A phenylalanine on a strand of the target, followed by a glycine, an alanine and a glutamine in a loop, offers a binder both an aromatic ring to lean on and backbone to pair with. The target is a DUF4843 domain-containing protein from Chitinophagaceae, possibly a single domain of it.

Target sequence: MKKITHIITMLVMILSLSSCFKNYDERYQYTASTIEFENAVSVSKAAGKNYPILPTKQKPSSGVVKYRVNFFGAQPTEDVALSFRVVSGETTAVEGTDYRLPNGTTFTVSKGSSFGYVEVEALNTLTGTPLLVLELTGTDKVKTADLYKTIGISFAP

Starting minibinder, 66 residues: MEKSGKYTVKNKKEDGKLHRWRGTAKIDGQKYTFPVRARSAEEAVRIVRKKFGVSEDVQIEIYVMN

That phenylalanine is the target's Phe72, and the binder's Arg22, Pro35 and Met65 gather around it. Every structure and binding effect here is computed rather than measured, however believable it looks. Each mutant is built from the best binder so far, the current lead, and compared with it.

Problem: What does Pro35Tyr, in the binder's third strand, do?

Solution: The mutant ranks lower. Proline rests against the target's Phe72, whereas tyrosine yields no reliable model of the complex. The large ring may not fit, and proline stays.

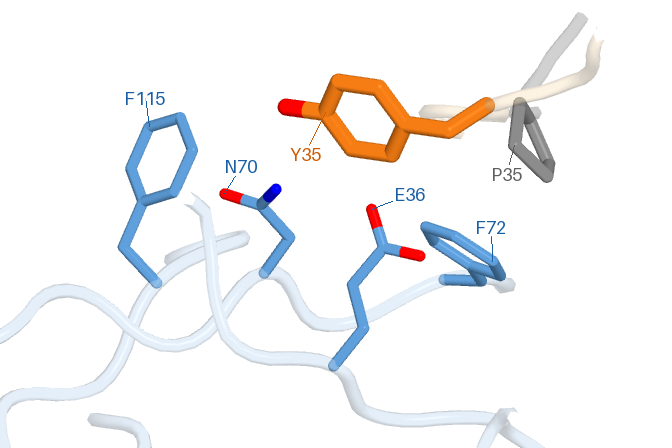
Pro35Tyr beside the target's Glu36, Asn70, Phe72 and Phe115, with the old side chain gray, the new one orange and target residues blue. Only one of the repeated predictions is pictured each time, with dashes for its possible hydrogen bonds; some don't hold up in repeat predictions, and the text doesn't count them.

Problem: How does Tyr32Trp, in the same strand, fare?

Solution: Predicted binding is stronger. Both rings lie against the target's Gly73 and Ala74, but tryptophan trades the target's Tyr30 for its Phe21. The binder's Phe34 also leaves that tyrosine, while its Met65 gains the target's Val41. A broader ring plausibly covers the small loop residues better. This mutant becomes the current lead.

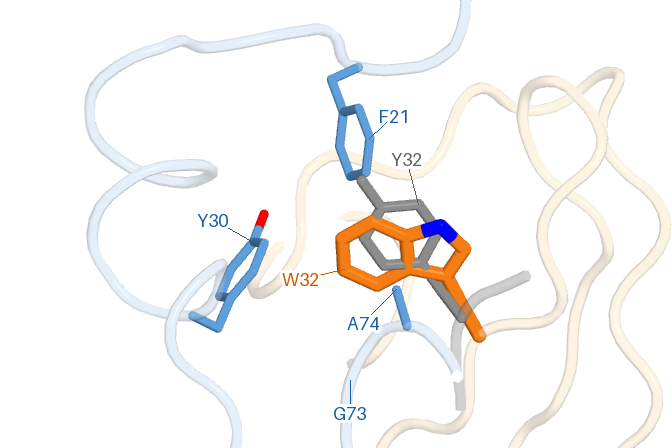
Tyr32Trp with the target's Phe21, Tyr30, Gly73 and Ala74.

Problem: Does Gly23Ala, one added methyl group in the second strand, matter?

Solution: Computed binding goes up, and the substitution is kept. Neither residue makes lasting contact with the target. Alanine restricts the backbone more than glycine, so it may steady the strand carrying the binder's Arg20 and Arg22.

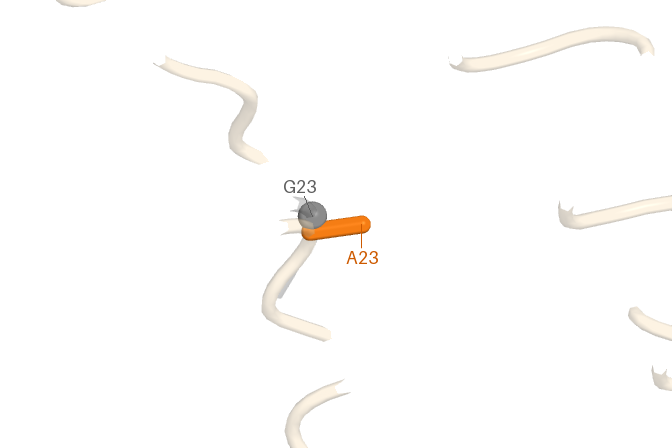
Gly23Ala, with no target residue near enough to draw.

Problem: What happens when Arg22Lys, in the second strand, joins Lys31Glu, in the third?

Solution: The mutant ranks far lower, and both are dropped. In the current lead, Arg22 lies against the target's Phe72 and Phe115, while Lys31 touches the target's Gln75 and pairs with its backbone. The mutant has no trustworthy placement, and we cannot divide the blame between losing arginine's flat guanidinium group and reversing a charge.

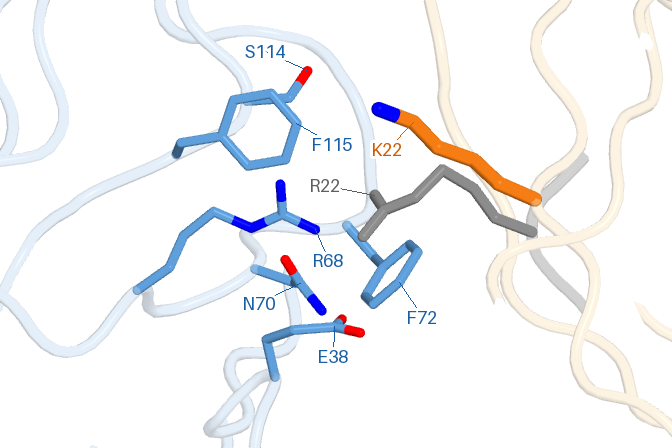
Arg22Lys with the target's Glu38, Arg68, Asn70, Phe72, Ser114 and Phe115.

Problem: What comes of Met65Glu, in the binder's tail?

Solution: Predicted affinity is much lower. Methionine touches the target's Val41 and Phe72. Glutamate instead forms a salt bridge with the target's Arg68, but sits near its like-charged Glu38. The binder shifts, its Arg20 leaves the target's Tyr148, and its Asn66 lets go of the target's Val41. The salt bridge apparently cannot replace the nonpolar contacts, so methionine remains.

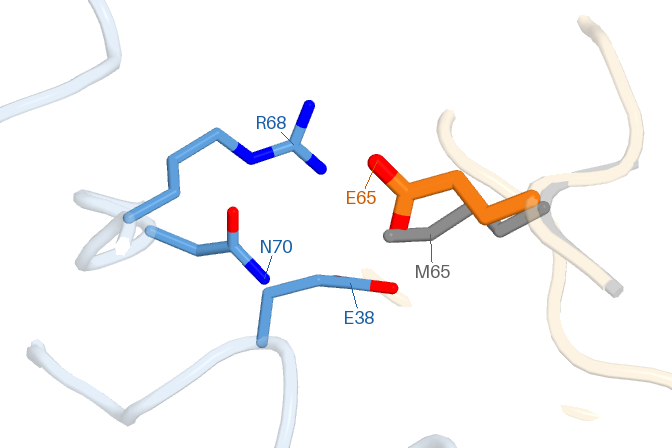
Met65Glu near the target's Glu38, Arg68 and Asn70, with the old binder laid onto the new pose.

Problem: What follows from enlarging a third-strand ring with Phe34Trp?

Solution: Computed binding goes down sharply, and the mutant is set aside. Either ring only grazes the target's Phe72, but the binder's Met65 loses the target's Val41. The extra bulk may disturb the binder's own packing.

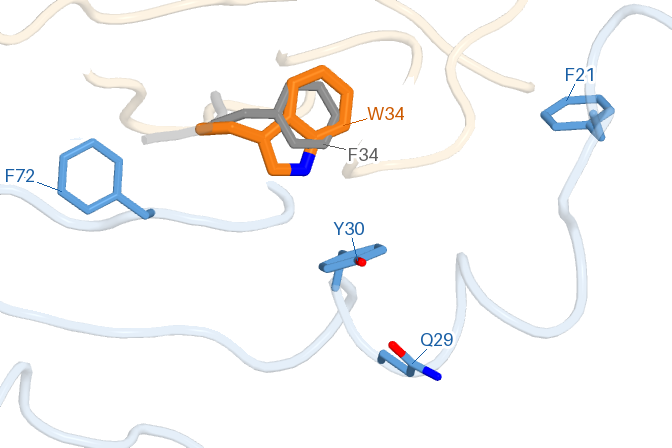
Phe34Trp with the target's Phe21, Gln29, Tyr30 and Phe72.

Problem: How about Asp28Phe, which swaps charge for a ring in a binder loop?

Solution: It ranks lower, so aspartate stays. Neither side chain holds on to the target, and the contacts leave the result unexplained.

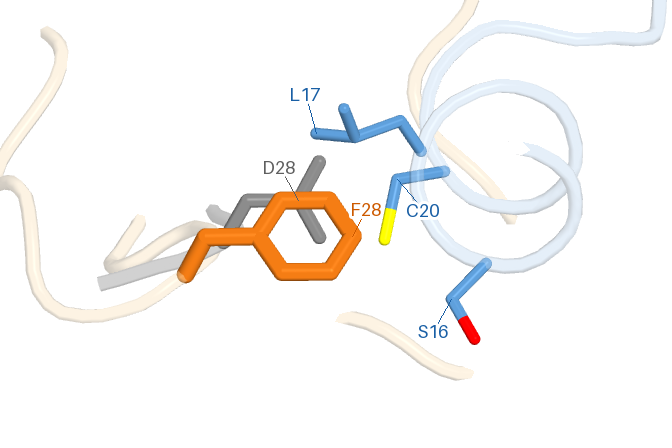
Asp28Phe with the target's Ser16, Leu17 and Cys20.

Problem: What does Lys31His do in the third strand?

Solution: Predicted binding is weaker, and lysine is retained. Histidine preserves both the backbone hydrogen bond and the packing with the target's Gln75. Lysine's length or positive charge may matter in a way these contacts do not show.

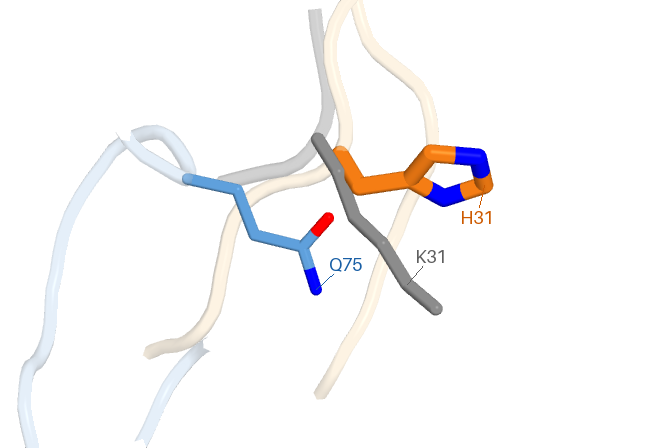
Lys31His beside the target's Gln75.

Problem: And Arg22His, in the second strand?

Solution: The mutant ranks much lower and is discarded. Arginine spans the target's Phe72 and Phe115, whereas histidine touches its Asn70 and Phe72. The binder moves, and its Thr33 exchanges a hydrogen bond to the target's Phe71 backbone for one to Ser114. The binder's Arg20 and Met65 lose the target's Tyr148 and Val41, respectively, although Met65 picks up Phe115. Arginine's reach probably helps set the binder's position.

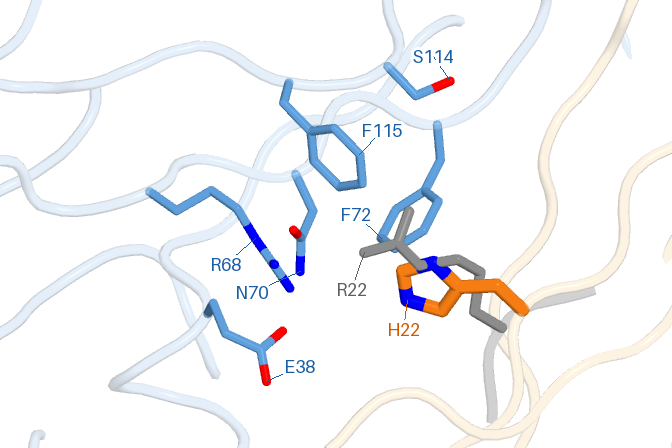
Arg22His with the target's Glu38, Arg68, Asn70, Phe72, Ser114 and Phe115.

Problem: What if Phe34Leu removes a ring from the third strand?

Solution: Predicted affinity is far lower, so phenylalanine stays. Where the ring brushes the target's Phe72, leucine meets its Tyr30. The binder's Thr33 and Asn66 lose hydrogen bonds to the backbone of the target's Phe71 and Val41, and its Arg20 leaves Val41. Since both larger and smaller replacements cost so much, phenylalanine seems to have the shape that supports this strand.

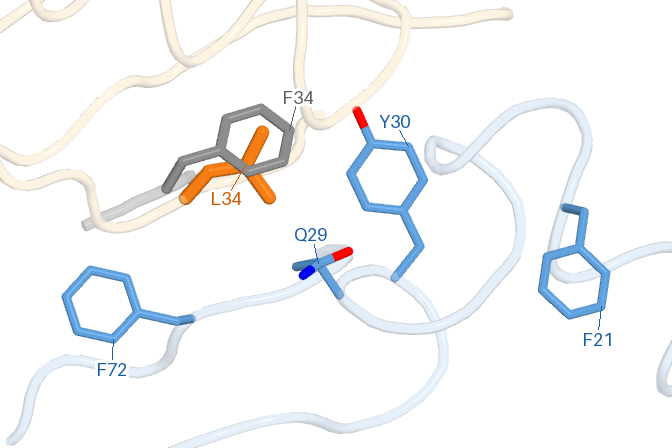
Phe34Leu with the target's Phe21, Gln29, Tyr30 and Phe72.

Problem: Where does Pro35Ala, also in the third strand, leave us?

Solution: Computed binding goes up, giving a new current lead. Alanine touches the target's Phe72 just as proline does, although the binder's Met65 loses that ring. Alanine is compact and restores a backbone NH, which may suit a strand better.

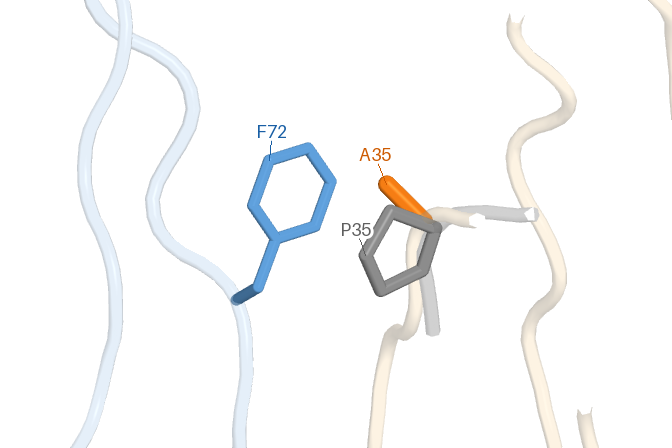
Pro35Ala beside the target's Phe72.

Problem: With alanine at binder position 35, how does the reversal Trp32Tyr fare?

Solution: It ranks far lower, and tryptophan is kept. Tyrosine retains the target's Gly73 and Ala74 and adds its Tyr30. Despite other new contacts, the binder's Arg22 loses the target's Phe72, and its Thr33 loses the bond to the target's Phe71 backbone. In both backgrounds the predictions prefer tryptophan, perhaps because it seats the strand better.

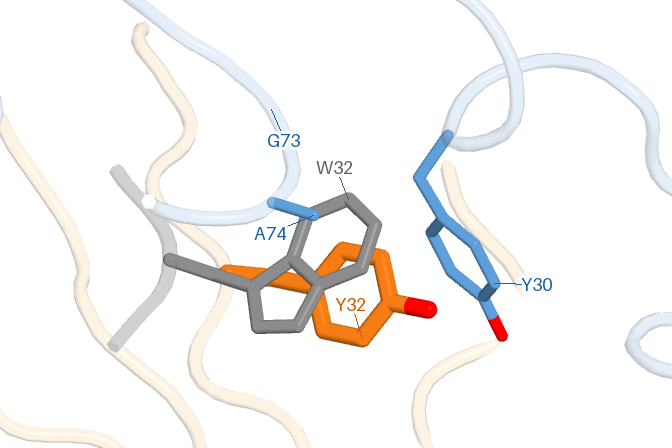
Trp32Tyr with the target's Tyr30, Gly73 and Ala74.

Problem: What is the effect of Lys51Phe, in the binder's helix?

Solution: Predicted binding is much weaker, so lysine stays. Neither residue engages the target steadily, yet the binder shifts, and its Thr33 touches the target's Phe72 while losing the bond to Phe71. The effect appears indirect.

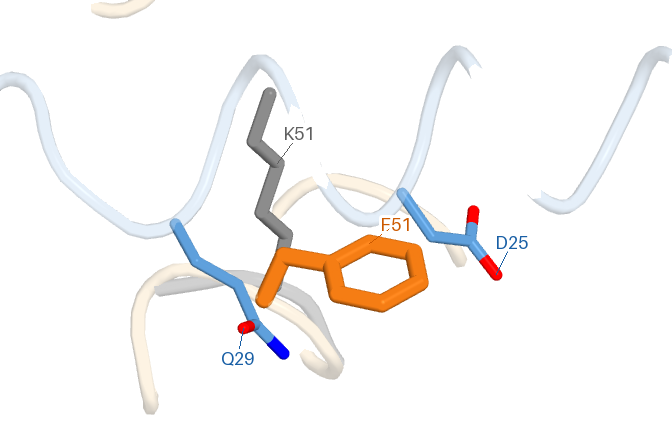
Lys51Phe near the target's Asp25 and Gln29, with the old binder laid onto the new pose.

Problem: What does Ala35Leu do in the third strand?

Solution: The mutant ranks far lower and is dropped. Alanine sits against the target's Phe72, but leucine, like tyrosine earlier, gives no dependable model of the complex. Together these variants suggest room for only a small side chain.

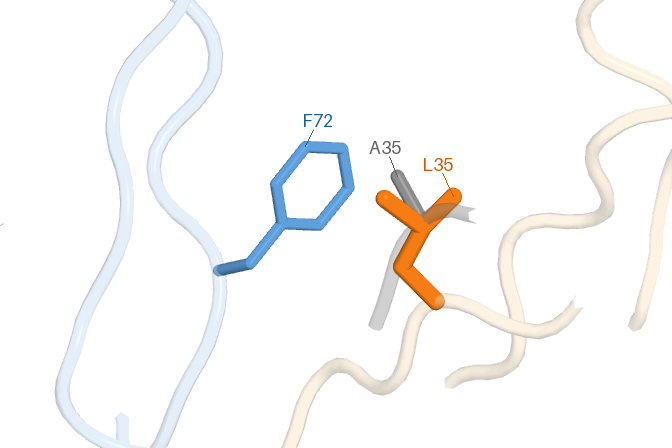
Ala35Leu beside the target's Phe72.

Problem: How do Phe52Tyr, in the helix, and Ser55Phe, in the following loop, fare together?

Solution: Computed binding goes down steeply, and neither is kept. The binder's Phe52 rests on the target's Tyr30, while tyrosine only skims that residue and Arg27. The binder's Ser55 hydrogen-bonds to the backbone of the target's Ser19, whereas phenylalanine leans on Arg27. The binder moves and loses contacts with the target's Val41, Phe71 and Tyr148. Either substitution, or both, could be responsible.

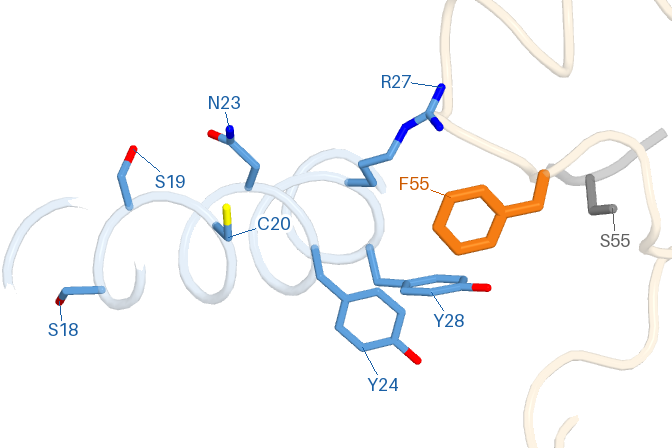
Ser55Phe with the target's Ser18, Ser19, Cys20, Asn23, Tyr24, Arg27 and Tyr28.

Problem: What about Lys51Gln, which leaves this helix position polar but neutral?

Solution: Predicted affinity is much lower, and lysine again remains. Glutamine makes no lasting target contact either. The binder shifts, its Thr33 loses the target's Phe71, and its Met65 and Asn66 lose their packing and hydrogen bond, respectively, with the target's Val41. Both replacements remove a positive charge, which may be what matters, though no contact demonstrates it.

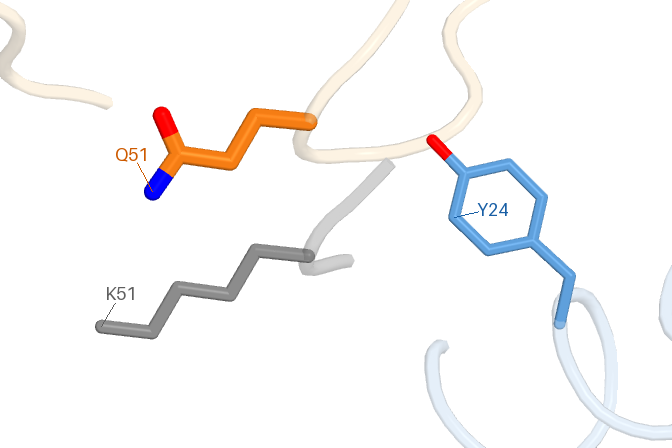
Lys51Gln near the target's Tyr24.

Problem: What happens with Asn11Lys and Lys13Arg, both in a binder loop?

Solution: The mutant ranks higher, and both are carried forward. Neither position contacts the target steadily, before or after. The pair adds positive charge, but the contacts offer no explanation, and neither substitution can be credited alone.

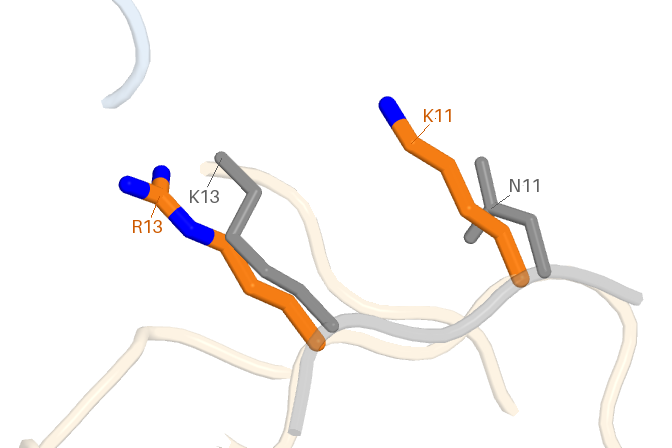
Asn11Lys and Lys13Arg, with no target residue near enough to draw.

This mutant is the best overall, combining Asn11Lys, Lys13Arg, Gly23Ala, Tyr32Trp and Pro35Ala. It ranks far higher than the start, and its interface is modelled with confidence.

Final sequence: MEKSGKYTVKKKREDGKLHRWRATAKIDGQKWTFAVRARSAEEAVRIVRKKFGVSEDVQIEIYVMN

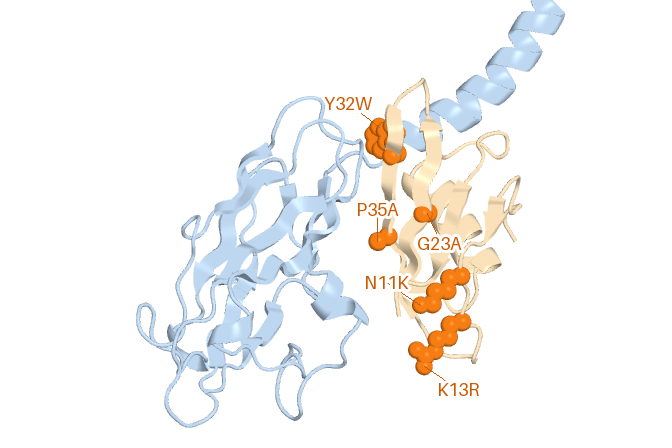
The whole final complex, with the target pale blue, the binder pale orange and side chains that differ from the start as orange spheres.

So what does this target want? The predictions favor a binder strand whose Lys31 and Thr33 pair with the backbone of the target's Gln75 and Gly73, with Thr33 also bonding to the Phe71 backbone. They favor a broad tryptophan at binder position 32 over the target's Gly73 and Ala74, a small alanine at 35 against its Phe72, and a long arginine at 22 across its Phe72 and Phe115. The binder's Arg20 supplies a salt bridge to the target's Glu36, and a nonpolar Met65 joins Asn66 at the target's Val41.

Behind these contacts, the predictions prefer the binder's Ala23, Asp28, Phe34 and Lys51, even though they hardly meet the target. They disfavor bulk at binder position 35, histidine at 22 or 31, an acid at 65, resizing the side chain at 34 and neutral replacements at 51.